User: What surface of the target, a bacterial SiaC family regulatory phosphoprotein domain-containing protein, does this 66-residue minibinder cover?

Target: MEALHIEPTKSSPEITFDPGSGILRIQGQSYPENSFQFFEPVFAWLQQYLAQLAGPCTVQLNLDYLNTSSSKCLMDFIDLMEDAYSEGKQVRIEWLYDPDNDSSIELAEEFKEDLSLPFDILKLEE

Starting binder: HETRREKRRRIQNALEPIIEAHYEASMEAARQAGIEEEDDRGAFMRELDIGFGRFIRELTEELLAQ

Predicted starting complex, target first:
């Protein structure tokens, strides 16, 4: 399965999904004009990856700001991870926050609510 | 039996068309207001989203409590 890389823009995050390492990273901020269109290839990749996943997978989220439509998309992304966890897949989420950005922590707590999969909120070092 | 997370997903999916309509209307409003610079349109739309996002979160929490 091929890796997915999407370059960041001012309004959209960097996507770095490495199936070899099992590290799936989303970094930056997201307020594109059409979030559903932006995340479409991200969803397609994740669905294919989770269907064949046999080892551990860690999603790393380092996000400063999400508009409402991007938040819905991320909720859907995390729901796919939760579904995989319920099926016995070895999935987890790490939310990496910048200690100088209180908004990132509040955002992480909102997404963590009511999840069964391991979801760790970690201070970004360097 | 539906978990709280499954109920949240169902509620958010039901609100998705409203979220989509909000962004389409916000973009059109920015253009009709004559905001020509992309960064200024972005700022306009982000301000509209702040209140809307709070509304969606509060509505979702209220519906979850039922």
């Amino acid at each position: 399965m091929e890796a997915l890389h999407i370059e960041p823009t001012k309004s959209s995050p960097e996507i770095t999904f490495d199936p070899g390492s099992g590290i799936l990273r989303i970094q930056g901020q997201s307020y594109p004009e059409n979030s559903f269109q932006f995340f479409e290839p991200v969803f397609a990749w994740l669905q294919q990856y989770l269907a064949q996943l046999a080892g551990p997978c860690t999603v790393q989220l380092n996000l400063d700001y999400l508009n409402t439509s991007s938040s819905k998309c991320l909720m859907d992304f995390i729901d796919l991870m939760e579904d995989a966890y319920s099926e016995g897949k070895q999935v987890r989420i790490e939310w990496l926050y910048d200690p100088d950005n209180d908004s990132s922590i509040e955002l992480a707590e909102e997404f963590k609510e009511d999840l069964s999969l391991p979801f760790d909120i970690l201070k970004l070092e360097e | 039996h539906e978990t709280r997370r499954e109920k949240r997903r169902r509620i958010q999916n039901a609100l998705e068309p409203i979220i989509e309509a909000h962004y389409e209307a916000s973009m059109e409003a920015a253009r009709q207001a004559g905001i020509e610079e992309e960064d200024d349109r972005g700022a306009f739309m982000r301000e509209l989203d702040i209140g809307f996002g709070r509304f969606i979160r509060e509505l979702t929490e209220e519906l979850l409590a039922q």

Expert: The binder's two helices cover an acidic patch (D79, D83, E113, D114), a helical stretch bearing T68, S69, K72 and M75, and a region around Y31, E33 and F36. All structures and outcomes here are a model's predictions, plausible but never measured. Each trial is compared with the parent, the best design so far.

User: What does R8P do?

Expert: In the first helix, R8 rests on the target's M75 and forms salt bridges with E113 and D114. The substitution is predicted to be harmful. Proline touches only D114, and the binder's R4 loses its bridge to that residue. Lost charge pairing and a strained helix are likely causes.

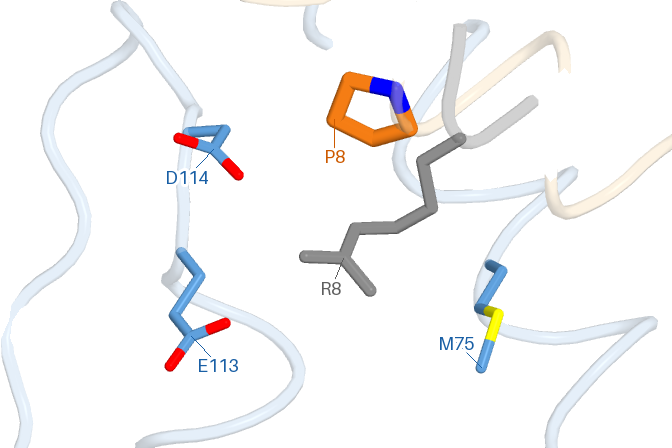
R8P beside target M75, E113 and D114, with the old side chain gray, the new one orange and target residues blue. In every panel, a dashed line is a polar contact in that particular model; some don't hold up in repeat predictions, and the text doesn't count them.

User: What about I19M?

Expert: I19, further along that helix, lies against target T68 and S69. Methionine ranks about level, so the parent stays. It touches T68 and K72, perhaps an even exchange.

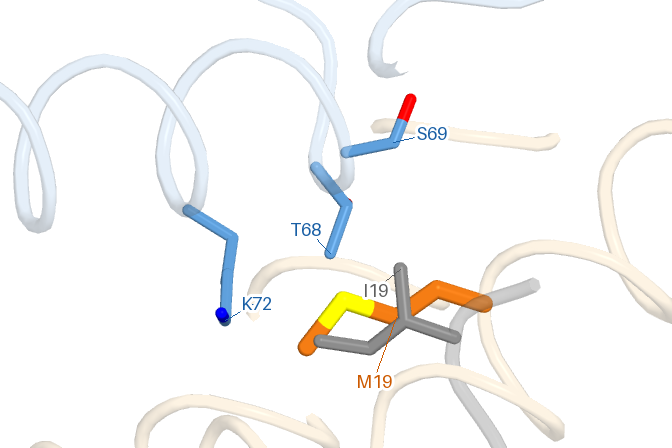
I19M with target T68, S69 and K72.

User: And Q12S?

Expert: Q12, in the first helix, leans on target K72. Serine comes out ahead in the prediction and is carried forward. It hydrogen-bonds to K72 and also touches M75, suggesting that a short polar side chain fits this spot more closely.

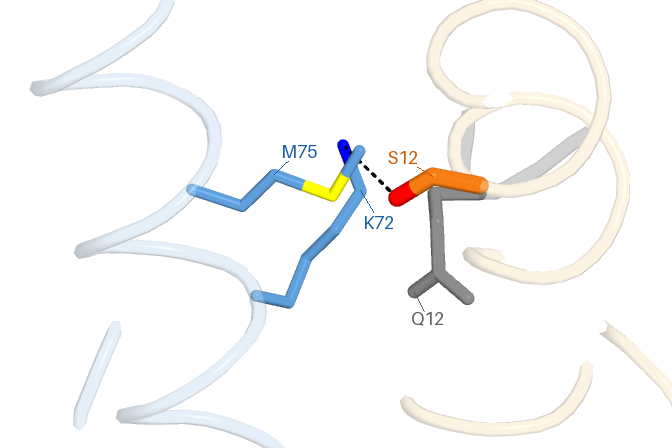
Q12S with target K72 and M75.

User: How does E20R fare?

Expert: E20, in the same helix, sits against target F36. Arginine ranks far better and joins S12 in the parent. Its partner is still F36, so the contacts alone don't explain the gain. Plausibly, a positive group suits the aromatic ring, and this generally acidic target, better than a carboxylate does.

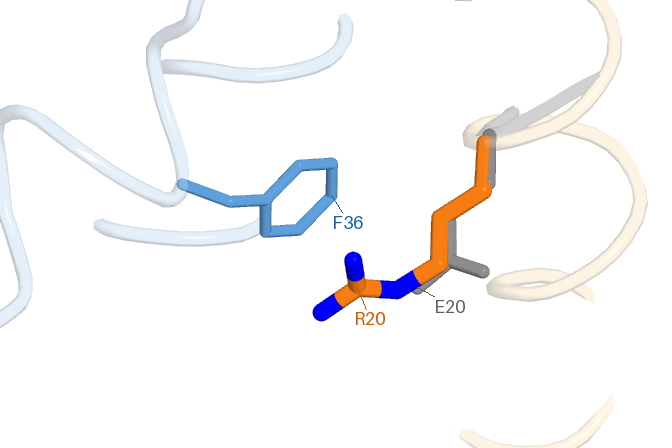
E20R with target F36.

User: What happens with R20A?

Expert: This removes the long, charged side chain lying on target F36. It is expected to hurt badly, and R20 stays. Alanine hardly reaches the ring. Since glutamate also trails arginine despite touching F36, both reach and charge probably matter.

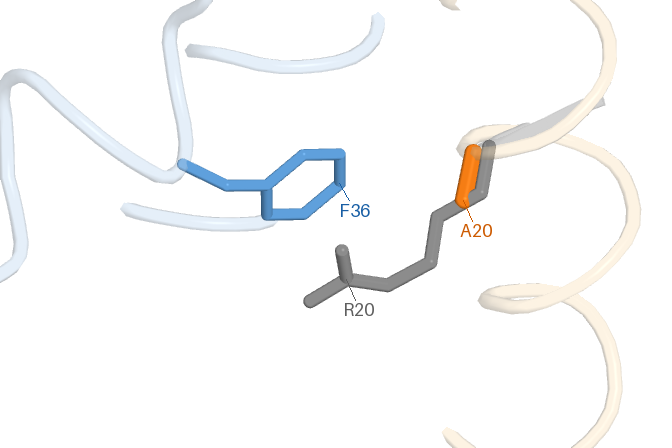
R20A with target F36.

User: And R9K?

Expert: R9, in the first helix, forms salt bridges with target D79 and D83. Lysine comes out far behind in the prediction. It only grazes both aspartates, while the binder's R5 shifts toward target E82 and D83, giving up L115 and a hydrogen bond to the E113 backbone. Positive charge alone seems insufficient: arginine's broad, forked tip may be needed to span the two acids.

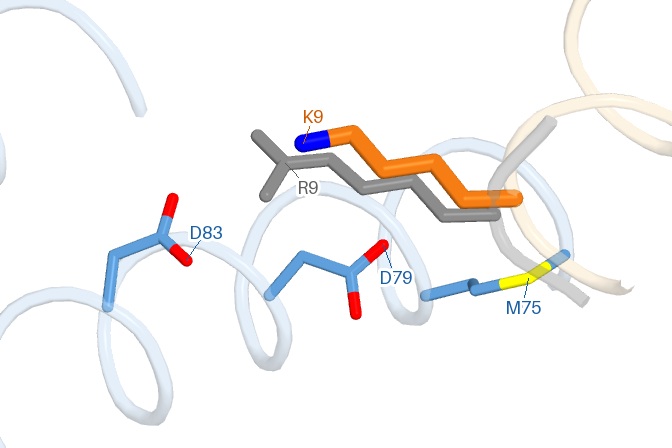
R9K with target M75, D79 and D83.

User: What does Y23I change?

Expert: Y23, in the first helix, touches target E33 and N34 and hydrogen-bonds to the E33 backbone. The substitution is predicted to be harmless, but is not adopted. Isoleucine settles against target F36 and S69, which may offset the lost loop contacts.

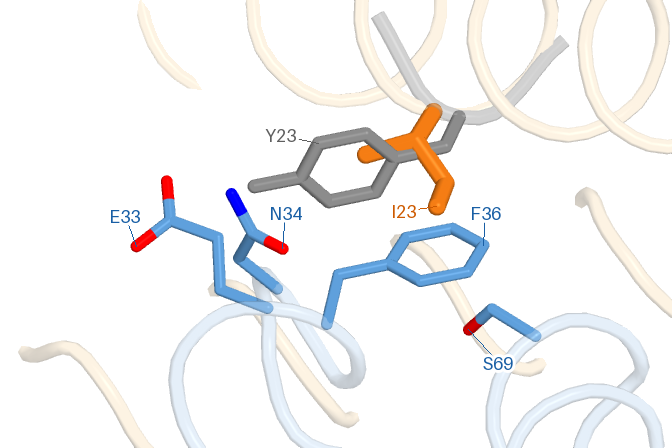
Y23I with target E33, N34, F36 and S69.

User: And Y23V?

Expert: This replaces the same tyrosine on target E33 and N34. Valine ranks better and enters the parent alongside S12 and R20. It merely brushes target E33, F36 and S69, so its contacts leave the improvement unexplained.

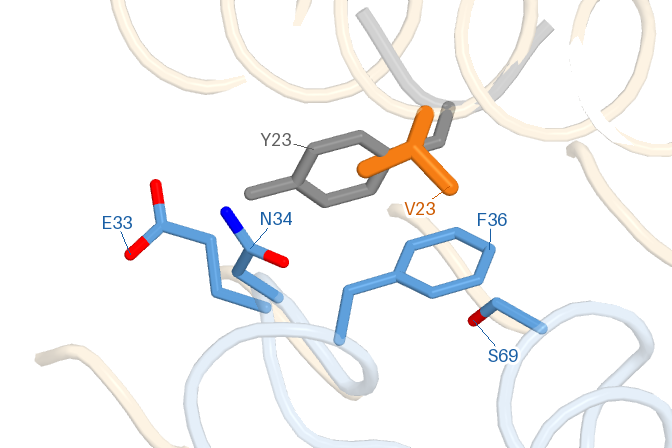
Y23V with target E33, N34, F36 and S69.

User: How about R41Q?

Expert: R41, in the second helix, forms a salt bridge with target E33. Glutamine ranks worse, so arginine remains. The new side chain scarcely meets E33, the binder's R31 loses its own bridge there, and its D39 loses a hydrogen bond to target T9. New contacts with target N67 and T68 apparently cannot make up for the missing charge pairing.

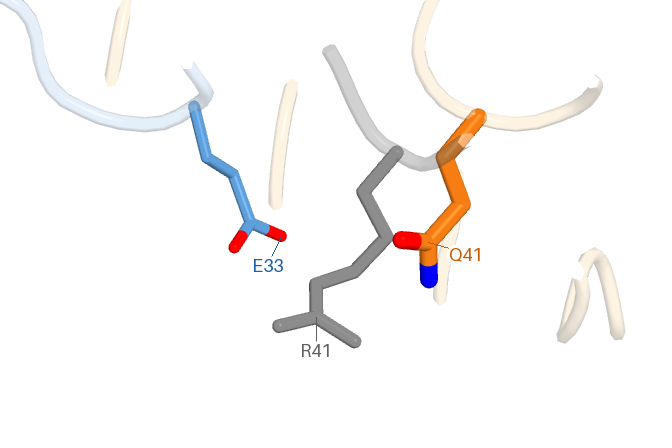
R41Q with target E33.

User: What does I19Q do?

Expert: In this parent, I19 nestles among target F36, T68, S69 and K72. Glutamine comes out about even in the prediction and is not kept. It retains only K72, though small gains elsewhere, including a hydrogen bond from binder R5 to the target's F111 backbone, may compensate.

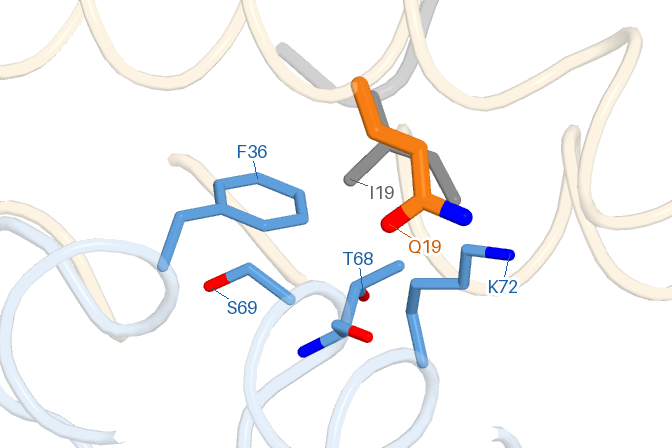
I19Q with target F36, T68, S69 and K72.

User: And E16F?

Expert: E16, in the first helix, touches target F36 and pairs with K72, but lies near the like-charged D76. The ranking hardly moves, and E16 stays. Phenylalanine rests on F36 and K72, while binder R20 loses its F36 contact. Relief from repulsion may balance that loss and the missing salt bridge.

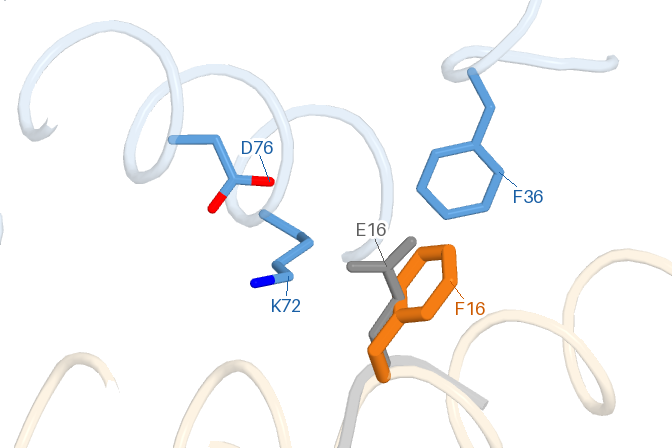
E16F with target F36, K72 and D76.

User: What about E61D?

Expert: E61, late in the second helix, puts a negative charge near target E113. Shortening it is predicted to be harmless, with no gain to carry forward. Aspartate makes no lasting contact with the target, suggesting that the repulsion costs little.

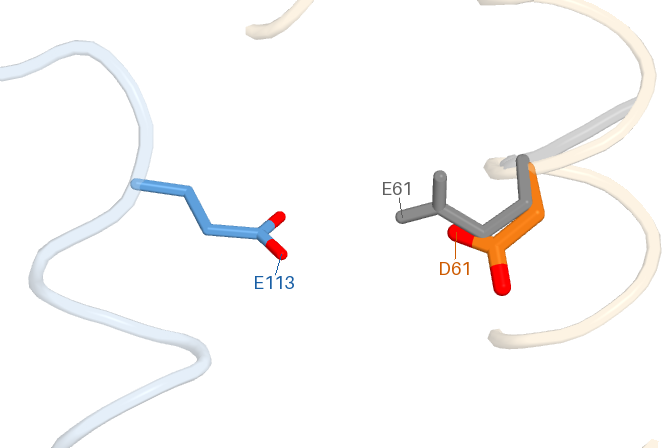
E61D with target E113.

User: And E61N?

Expert: This removes the charge near target E113 altogether. It also ranks level with the parent, which keeps E61. Asparagine finds no stable partner, so the position is probably peripheral.

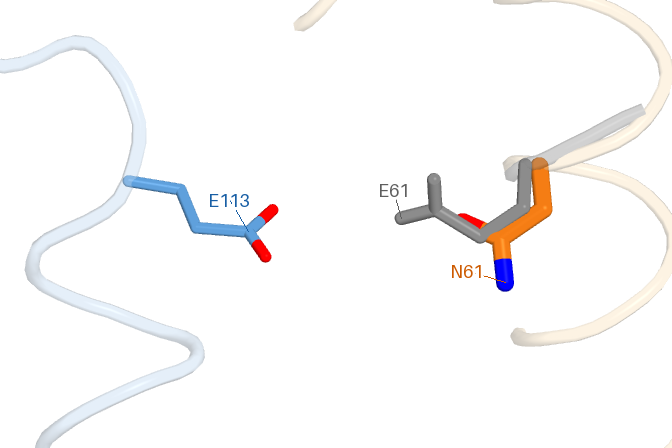
E61N with target E113.

User: How does N13E fare?

Expert: N13, in the first helix, hydrogen-bonds to target K72. The substitution is expected neither to help nor to hurt, and is set aside. Glutamate only skims K72 despite their opposite charges, perhaps because the binder's S12 and E16 already engage that lysine.

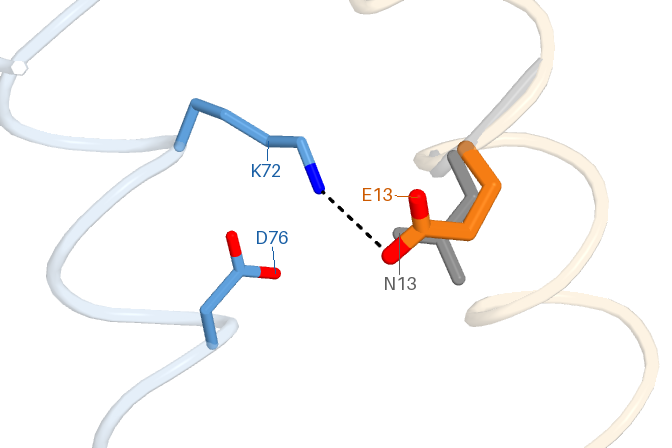
N13E with target K72 and D76.

User: What happens with V23L?

Expert: V23 makes only glancing contact with target E33, F36 and S69. Leucine ranks about the same, and valine stays. The longer side chain lies against target N34 and F36, but added contact here seems to bring no advantage.

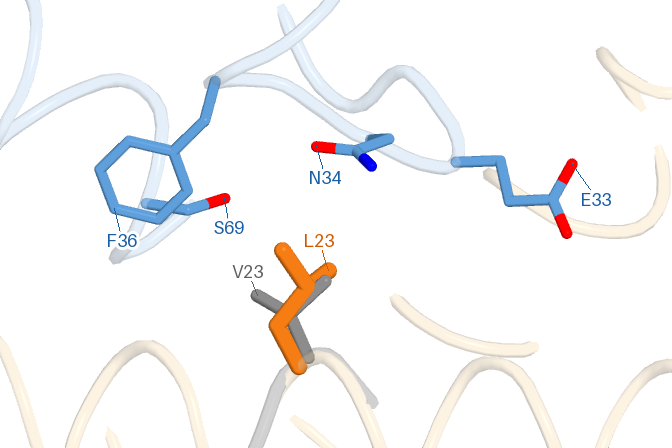
V23L with target E33, N34, F36 and S69.

User: And R31K?

Expert: R31, near the end of the first helix, forms a salt bridge with target E33. Lysine is predicted to be harmless, though it is not adopted. It hardly reaches E33, so this bridge looks dispensable, possibly because binder R41 pairs with the same acid.

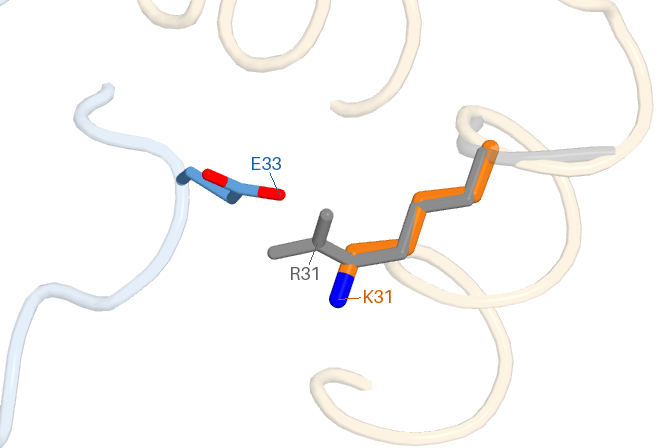
R31K with target E33.

User: What does R46M do?

Expert: R46, in the second helix, lies along target Y31 and Y65. Methionine comes out level in the prediction, leaving the parent unchanged. It touches both tyrosines too, which suggests that length matters more than charge for this contact.

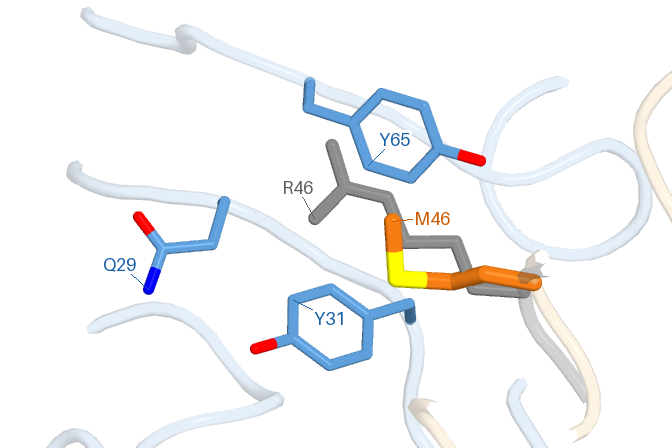
R46M with target Q29, Y31 and Y65.

User: How about I56N?

Expert: I56, in the second helix, touches target T68. Asparagine makes no clear difference to the ranking and is not kept. It still meets T68, so this contact apparently needn't be hydrophobic.

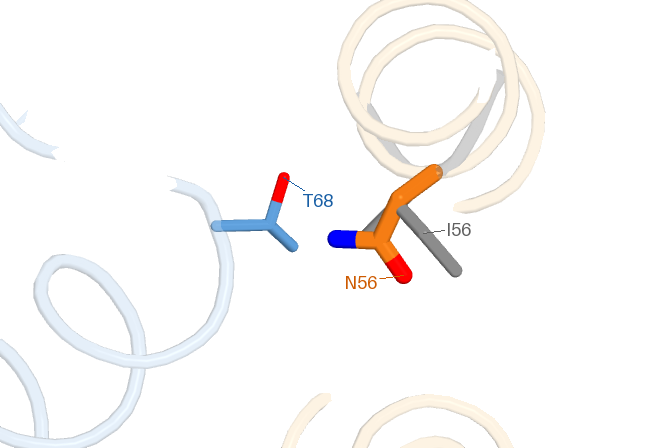
I56N with target T68.

User: And I56T?

Expert: The same isoleucine on target T68 becomes smaller and more polar. This too is predicted to be harmless, and I56 stays. Threonine only grazes T68, implying that the contact contributes little.

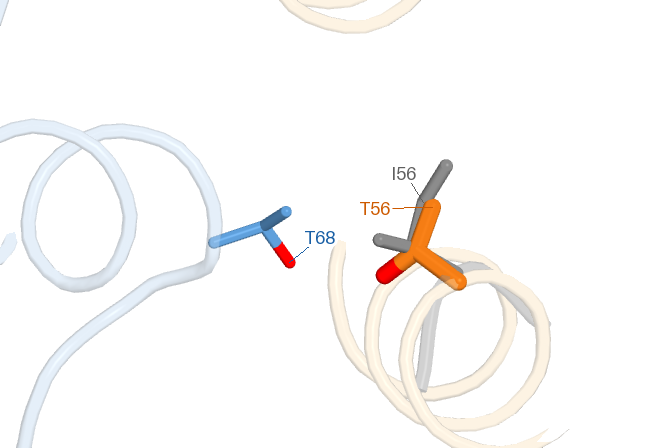
I56T with target T68.

User: Which design is best overall?

Expert: The one carrying Q12S, E20R and Y23V. It ranks far better than the start, and its interface is predicted with confidence.

Its sequence: HETRREKRRRISNALEPIIRAHVEASMEAARQAGIEEEDDRGAFMRELDIGFGRFIRELTEELLAQ

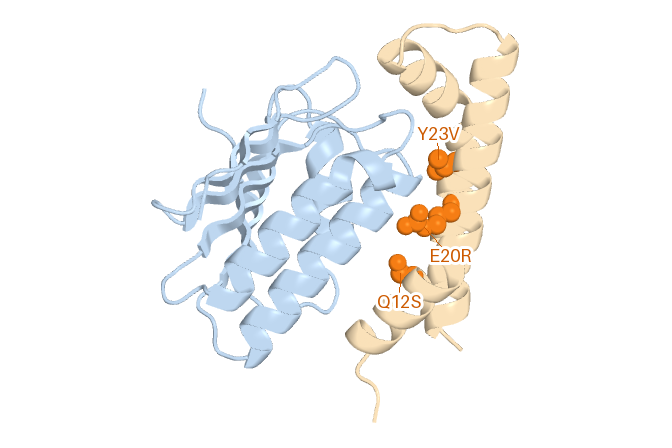
The whole final complex, with the target pale blue, the binder pale orange and the side chains that differ from the start as orange spheres.

User: What does this target want from a binder?

Expert: The predictions favor arginines at particular binder positions: R8 against target E113 and D114, R9 across D79 and D83, R20 on F36, and R41 beside E33. They also favor a small polar serine at binder position 12, facing target K72 and M75, and valine over tyrosine at position 23, where leucine does about as well as valine. The binder's R4 and R5 on the acidic patch, and its D49 on target T68, also form modelled contacts, but no trial tests them directly.

Binder positions 13, 16, 19, 31, 46, 56 and 61 tolerate the substitutions tried without gaining from them. The predictions argue against proline at position 8, glutamate or alanine at 20, glutamine at 41, and even the charge-preserving swap to lysine at 9.